Side-chain changes in a minibinder against a SpoVG family protein

The surface that the binder covered was made mostly of strands, with neighbouring loops and part of a helix, and it mixed aromatic side chains with charged ones. It belonged to a SpoVG family protein from Bacillota.

The target had this sequence: MATKQSENGQKKKAPAFSAKIDALCDTGSSTKAFASVCISGRFVVRDIAVMEGKNGLFARMPCRSYQDRHGNTHYSDTFFPLNANDRTAINEAVLSAYQQELEQSEAEGLDESEDASEGMAPQM

The starting design, a 68-residue minibinder that met the target mainly through its first two helices, had this one: DIEEFRQQLESILASYDRGESPEEAYGRVDNFLYYAEQFDTDADGDSAEYRELISRAKEILEEVKRQQ

Predicted complex (target, then binder):
Amino acid sequence: MATKQSENGQKKKAPAFSAKIDALCDTGSSTKAFASVCISGRFVVRDIAVMEGKNGLFARMPCRSYQDRHGNTHYSDTFFPLNANDRTAINEAVLSAYQQELEQSEAEGLDESEDASEGMAPQM
Amino acid sequence: DIEEFRQQLESILASYDRGESPEEAYGRVDNFLYYAEQFDTDADGDSAEYRELISRAKEILEEVKRQQ
């Protein structure tokens, strides 16, 4: 008899951004990992890159590229924050997930990136 | 790659000129500036070109702010 959910120890409200690492990349690459973010528990954005830049690690939002008939490459944003506060929040969520993944991987001795890179050369 | 950033900025401007909301334009330019700063280095010999591109983007950002 499942007439009612009387015990609800879980919060129904989801965080604005919840991130996870989908793959760890070669440590010699400027791209360190790929992540996904769940927005408010309802939408998932994939292909967010954890990258090393001039001032340390940052998360780069997904971008689409194509080449026109003249050979010029065009880039188009597919998902992006509308302001610096949301950019900071999504970056912090992704980078926190990355740090936790590194710590967990070291604790478990897993080598999840060993063969992952051969078919995945991101265009950036 | 400076050409990648140049093309991204042109895309932002084109969308804004076609009537993209000021809120979206602001977000795209603000993110463009954040990314361009991550790759602006004196060691690459492109520093003057990056600074010019960043300066141009800041002018667009101010224009977008006036529309809000």

Every structure and every effect on binding described here was computed, and none was measured. Each variant was made from the best design so far, called the reference, and compared with it.

On the matter of Glu24Tyr + Asn31Ala, predicted binding suffered, and the starting design remained the reference. Both positions lay in the binder's second helix. Glu24 had only grazed target Phe80 and Leu82, while Asn31 had rested on target Pro81 and hydrogen-bonded to its backbone. An alanine side chain cannot make that bond, which may have mattered, but the variant could not be placed reliably on the target, and neither change was tested alone.

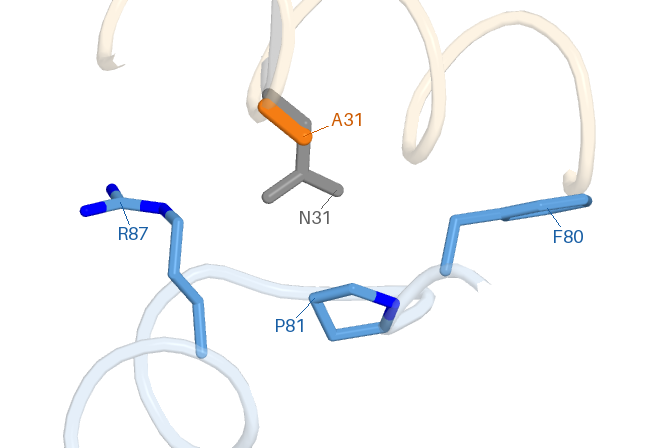
Asn31Ala near target Phe80, Pro81 and Arg87, with the old side chain in gray, the new one in orange and the target's residues in blue. These views use one predicted model apiece and draw its polar contacts as dashes; some don't hold up in repeat predictions, and the text doesn't count them.

Gln8Leu in the binder strengthened predicted binding, and this variant became the reference. From the first helix, the glutamine had leaned on target Tyr75. Leucine kept that contact and also reached target Ser76 and Asp77, while binder Arg28 settled against Asp77. A nonpolar side chain probably suited the tyrosine ring better than an amide, which is costly to remove from water.

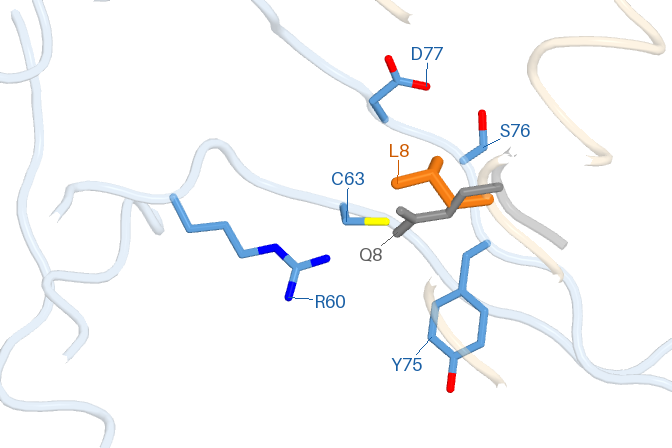
Gln8Leu beside target Tyr75, Ser76 and Asp77.

Put simply, Tyr34Phe + Gln38Asn was predicted to leave the binder holding about as tightly as before, and the pair was not kept. In the second helix, the ring at 34 still lay against target Phe58 and Arg87 and now met Asn91. The shorter amide at 38 preserved both the contact with Phe58 and the backbone hydrogen bond with target Lys54. Binder Asn31 lost hydrogen bonds, perhaps offsetting small gains elsewhere.

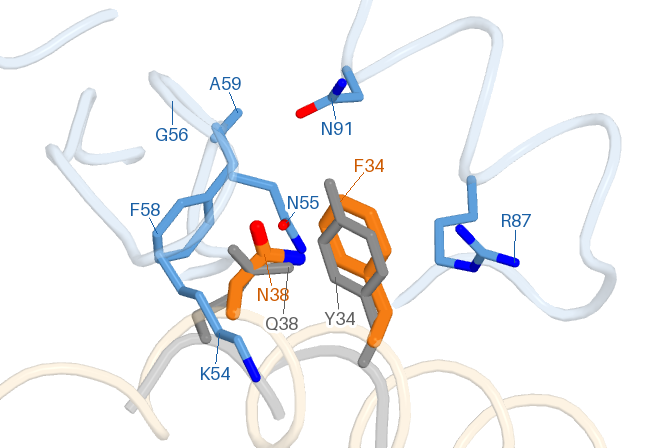
Tyr34Phe + Gln38Asn with target Lys54, Phe58, Arg87 and Asn91.

With Glu4Gln + Gln7Tyr + Asp40Ser, modelled binding declined, so the reference stood. In the first helix, the salt bridge from Glu4 to target Arg60 became a hydrogen bond from a neutral amide, and the new tyrosine touched target Thr73 as well as Tyr75. Loop position 40 lost its backbone hydrogen bond to target Lys54. Removing negative charges beside positive target residues was a plausible cause, though the changes could not be separated.

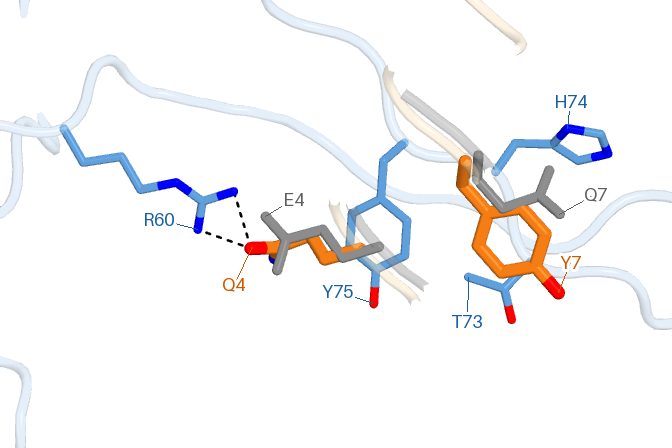
Glu4Gln + Gln7Tyr near target Arg60, Thr73 and Tyr75.

Glu24Leu + Tyr26Phe + Tyr35Asn in the binder's second helix strengthened computed binding, and all three were carried forward. Leucine offered target Phe80 a nonpolar partner in place of a charged one, and position 26 stayed at the fringe. Position 35 gave up close contact with target Phe58 and Arg60 and a hydrogen bond to the backbone of target Met61. Binder Asn31 lost hydrogen bonds too, but met Phe80. A better match around Phe80 may have outweighed the losses, although no single change could take the credit.

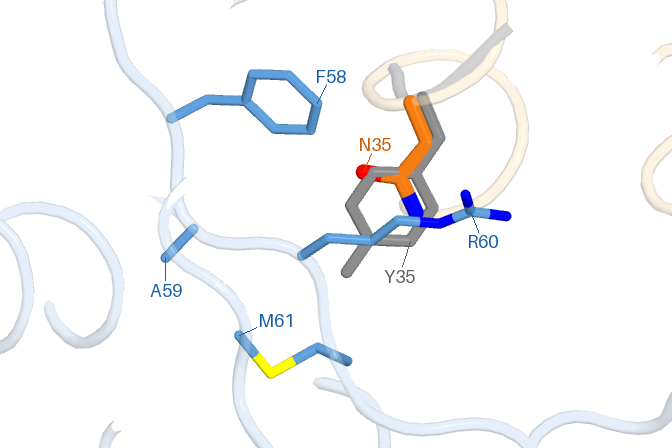
Tyr35Asn beside target Phe58, Arg60 and Met61.

In short, Arg28Gln left the predicted grip about the same and was not adopted. This second-helix arginine had formed a salt bridge with target Asp77 and lain against target Phe80. Glutamine kept only the contact with the ring, but binder Asn31 picked up a hydrogen bond to Asp77, which may have compensated.

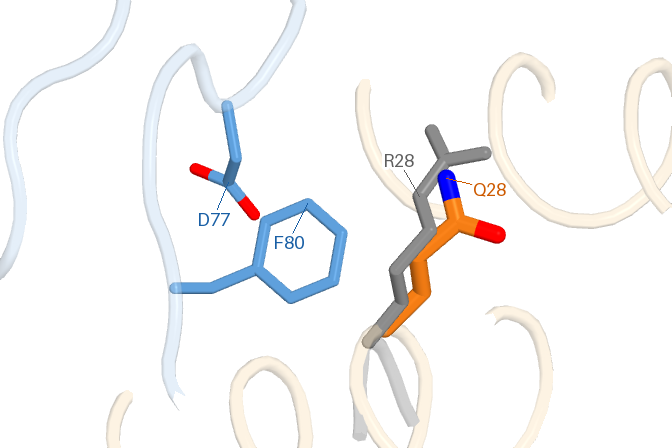
Arg28Gln with target Asp77 and Phe80.

As for Arg28Phe, predicted binding suffered badly, and arginine stayed. No reliable arrangement of the complex emerged, so the new contacts were unknown. Since glutamine had been tolerated, the missing salt bridge was hardly the whole explanation. More likely, the space beside target Asp77 and Phe80 suited a flexible, polar side chain better than a rigid ring.

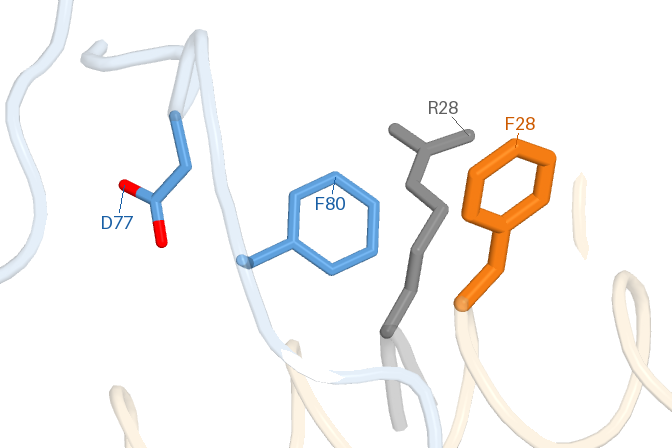
Arg28Phe with target Asp77 and Phe80.

Phe26Leu in the binder weakened modelled binding and was dropped. The phenylalanine had merely brushed target Leu82 and Asn83, and leucine made no lasting contact, so the interface explained little. The ring may have helped support the binder's own fold.

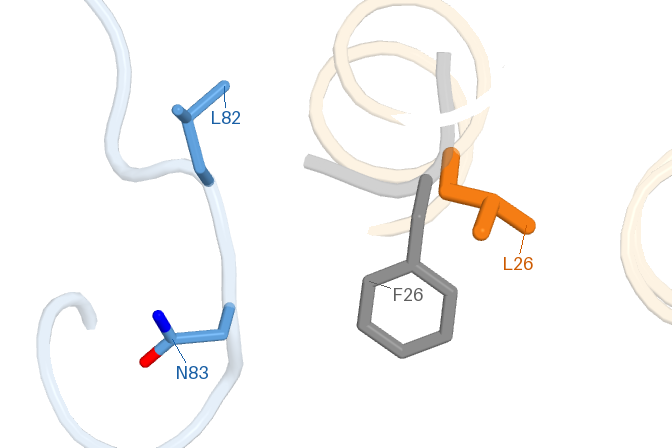
Phe26Leu near target Leu82 and Asn83.

Put simply, Tyr34Phe + Thr41Asp was predicted to make the binder stick more tightly, and it became the reference. Without its hydroxyl, the ring at 34 still met target Phe58, Arg87 and Asn91. Loop position 41 lost steady contact with target Lys54, while binder Leu8 reached target Cys63 and binder Asn35 reached target Arg60. Extra negative charge near the lysine may have helped, but Tyr34Phe had only ever appeared with other changes, so their shares remained uncertain.

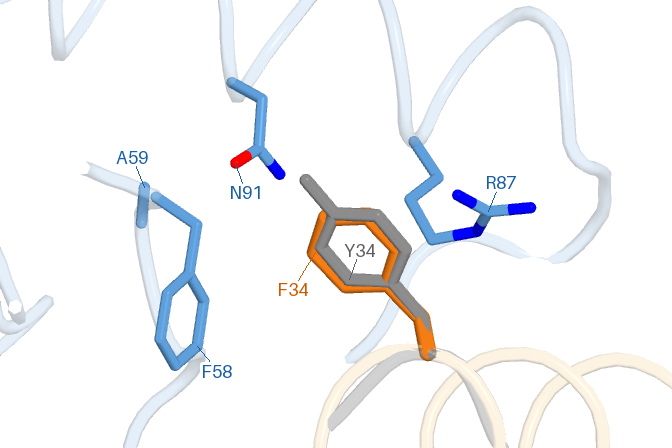
Tyr34Phe among target Phe58, Arg87 and Asn91.

In the case of Asp30Asn + Phe34Leu, computed binding fell sharply, and neither change was kept. In the second helix, position 30 exchanged its salt bridge with target Arg87 for a contact with target Ala84. Leucine at 34 still touched Arg87 but no longer reached target Phe58 or Asn91. The lost charge, the lost ring or both probably cost more than new contacts from binder Asn31 could repay.

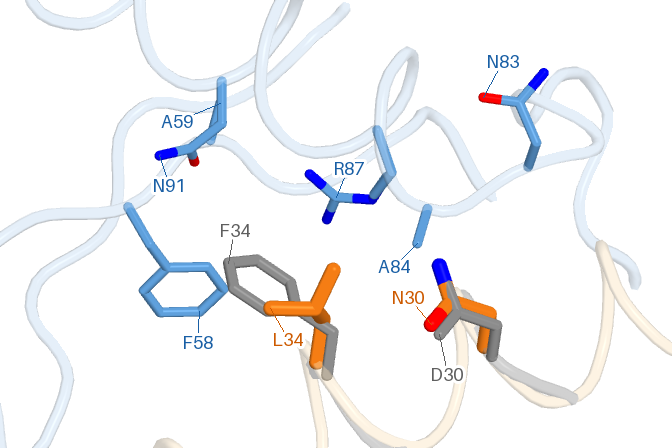
Asp30Asn + Phe34Leu with target Phe58, Ala84, Arg87 and Asn91.

Phe5Asn + Phe26Met in the binder greatly weakened predicted binding, leaving the reference in place. Phe5, in the first helix, had lain against target Arg60, which asparagine scarcely reached, and binder Asn35 lost its hold there too. Methionine at 26 found no stable partner on the target. Aromatic rings pair well with arginine and can also brace a small fold, so either role may have been compromised.

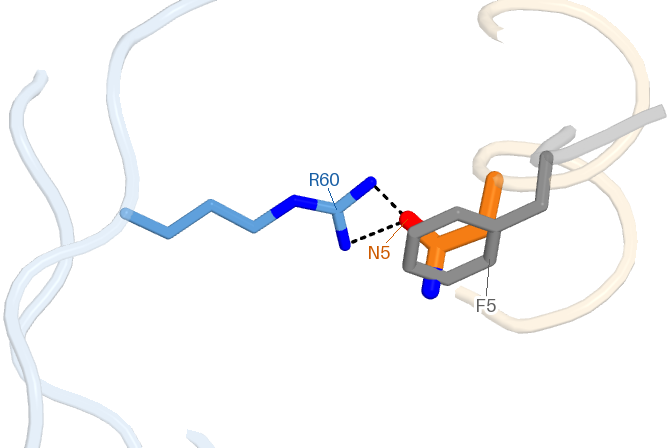
Phe5Asn beside target Arg60.

In plain terms, Gln7Arg was expected to leave the binder sticking much as before, and glutamine stayed. Arginine maintained the contact with target Tyr75 but lacked the hydrogen bond to the backbone of target Thr73, which suggested that this bond contributed little.

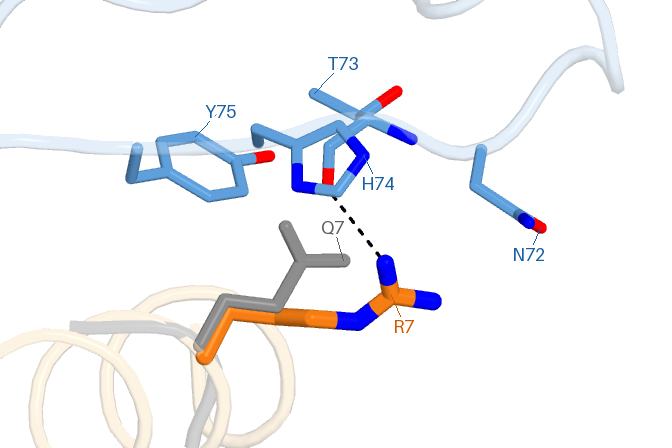
Gln7Arg near target Thr73 and Tyr75.

On the matter of Gly27Ala, predicted binding improved, and the variant became the reference. Glycine, in the second helix, had hardly reached target Phe80, Pro81 and Leu82, whereas alanine nestled against Phe80 and Leu82. Binder Asn31 shifted from Phe80 to Pro81, regaining hydrogen bonds to that residue's backbone and to target Arg87, although binder Leu8 left target Cys63. The methyl group probably filled a small nonpolar gap, and it may also have steadied the helix.

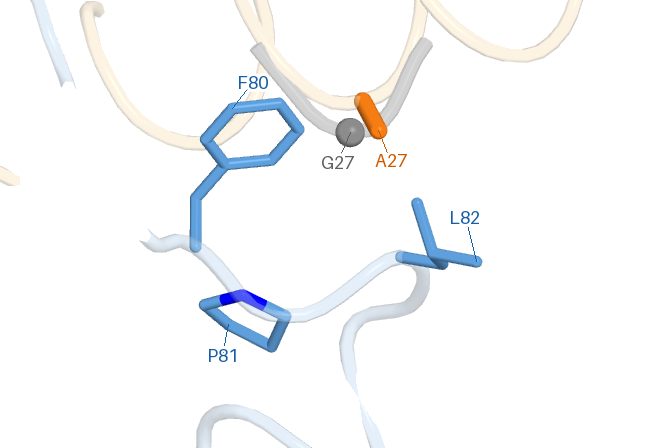
Gly27Ala beside target Phe80, Pro81 and Leu82.

Asn35Asp in the binder left modelled binding essentially as it was and was not taken up. Aspartate stayed against target Arg60, formed a salt bridge with it and touched target Phe58. The cost of drawing a charge out of water may have cancelled the added attraction.

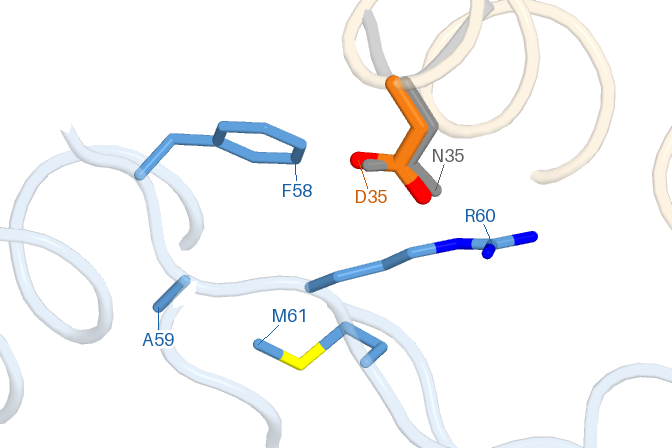
Asn35Asp with target Phe58 and Arg60.

Simply put, Phe39Met made little difference to the predicted hold, and phenylalanine was retained. At the end of the second helix, either side chain rested on target Phe58, suggesting that a flexible nonpolar group could stand in for the ring. Elsewhere, binder Ser11 gained a hydrogen bond to target Ser76, and the backbone of binder Glu37 lost its bond to target Lys54.

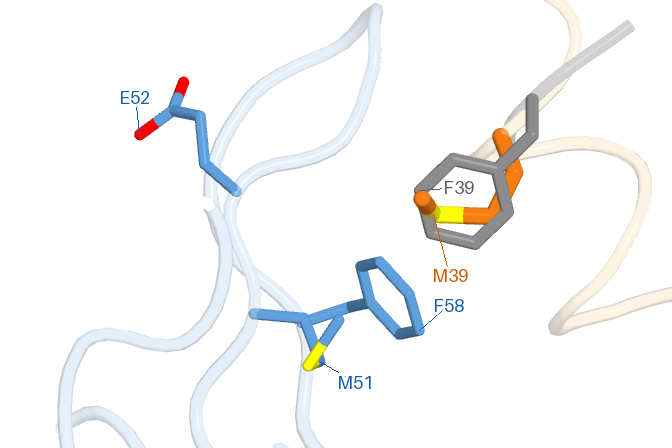
Phe39Met near target Met51, Glu52 and Phe58.

With Gln38Trp + Phe39Lys, computed binding suffered heavily, and the pair was discarded. Tryptophan kept the backbone bond with target Lys54 and spread over target Asn55 through Phe58, adding hydrogen bonds to the backbone there. Lysine still touched Phe58, but binder Phe34 no longer did, and binder Glu37 lost its bond to Lys54. The bulky ring may have displaced more useful contacts, or the charge may have been a poor neighbour for Phe58.

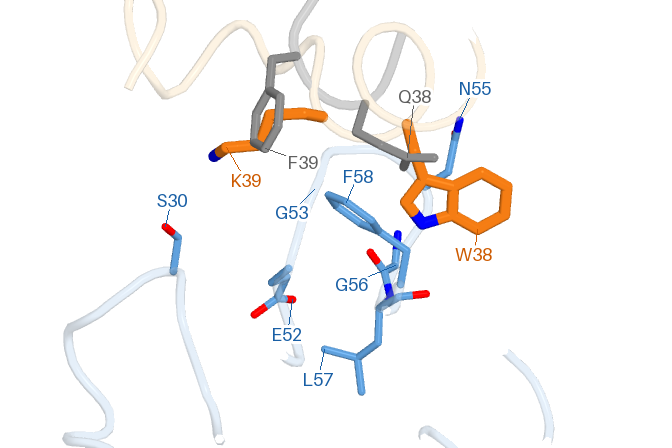
Gln38Trp + Phe39Lys with target Asn55, Gly56, Leu57 and Phe58.

Gln38Thr in the binder weakened predicted binding, so glutamine remained. Threonine kept the contacts with target Lys54 and Phe58, added a backbone bond with target Asn55 and touched target Gly56. However, binder Phe5 parted from target Arg60, binder Phe34 from Phe58, and binder Glu37 from Lys54. Unlike glutamine or the asparagine tried earlier, threonine branches next to the backbone, which may have distorted the end of the helix.

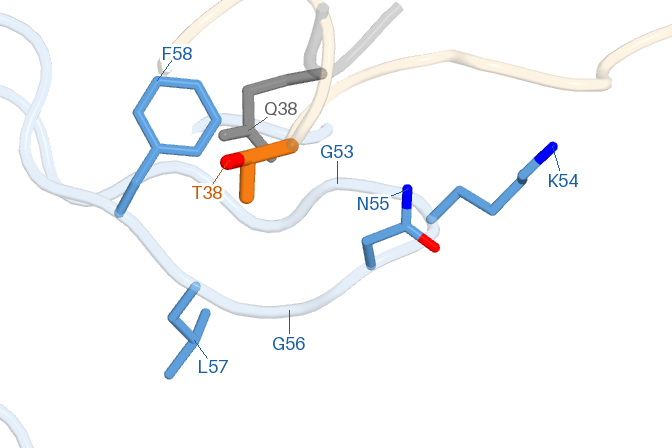
Gln38Thr beside target Lys54, Asn55, Gly56 and Phe58.

In short, Asp1Asn + Phe5Arg + Gln7Ala was predicted to make the binder stick far less tightly, and it was set aside. Position 1 had no lasting target contact in either form, and alanine at 7 still met target Tyr75. Arginine at 5 lost the contact with target Arg60, whose charge it shared. Both variants lacking Phe5 fared very poorly, which pointed to that ring without isolating it.

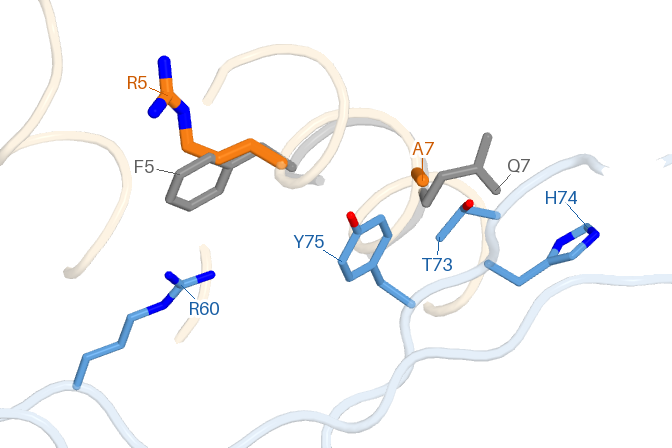
Phe5Arg + Gln7Ala near target Arg60, Thr73 and Tyr75.

As for Leu24Phe, modelled binding dropped steeply, and leucine stayed. The ring reached target Leu82 in addition to Phe80, but binder Glu37 and Asp40 lost their respective hydrogen bond and salt bridge to target Lys54. Extra bulk may have tilted the binder away from that loop, a reading compatible with the earlier setback for the variant carrying tyrosine at 24.

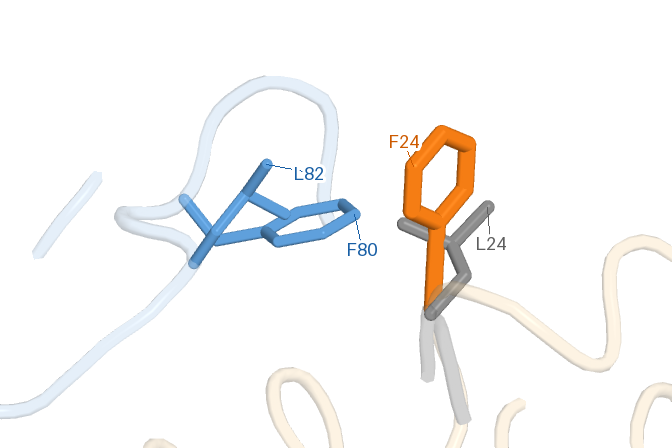
Leu24Phe beside target Phe80 and Leu82.

The best design was therefore the reference established by Gly27Ala, carrying Gln8Leu + Glu24Leu + Tyr26Phe + Gly27Ala + Tyr34Phe + Tyr35Asn + Thr41Asp. Its predicted binding was far better than that of the starting design, and its interface was modelled with confidence.

Its sequence was: DIEEFRQLLESILASYDRGESPELAFARVDNFLFNAEQFDDDADGDSAEYRELISRAKEILEEVKRQQ

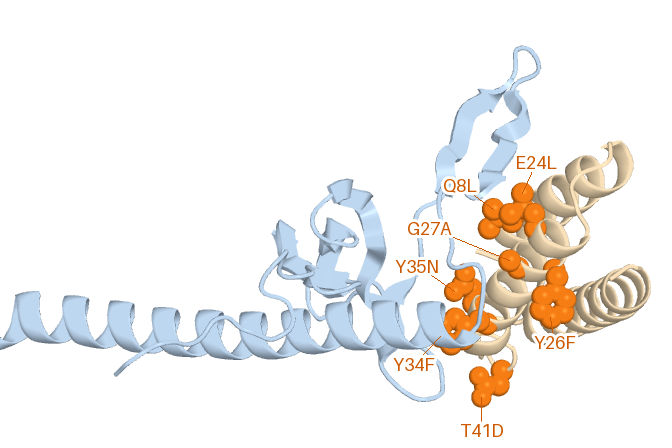
The whole final complex, with the target in pale blue, the binder in pale orange and the side chains that differ from the start as orange spheres.

Taken together, the predictions favored modest nonpolar side chains against the target's rings: binder Leu8 on target Tyr75, and binder Leu24 and Ala27 on target Phe80. They favored aromatic rings at binder position 5, against target Arg60, and at 34, against target Phe58 and Arg87, along with acids at 4, 30 and 40 facing target Arg60, Arg87 and Lys54, although that evidence came from combined changes. They also preferred phenylalanine to leucine at binder position 26, a flexible polar residue at 28, and an amide at 38, where the backbone bonded to target Lys54. Binder positions 7, 35 and 39 allowed some latitude.

The predictions argued against aromatic bulk at binder positions 24 and 28, threonine at 38, and tryptophan at 38 combined with lysine at 39. Several of those variants gained local contacts while losing others, so the favored binder was one that filled small gaps near target Phe80 while staying seated on the target's Phe58 and its Lys54 loop.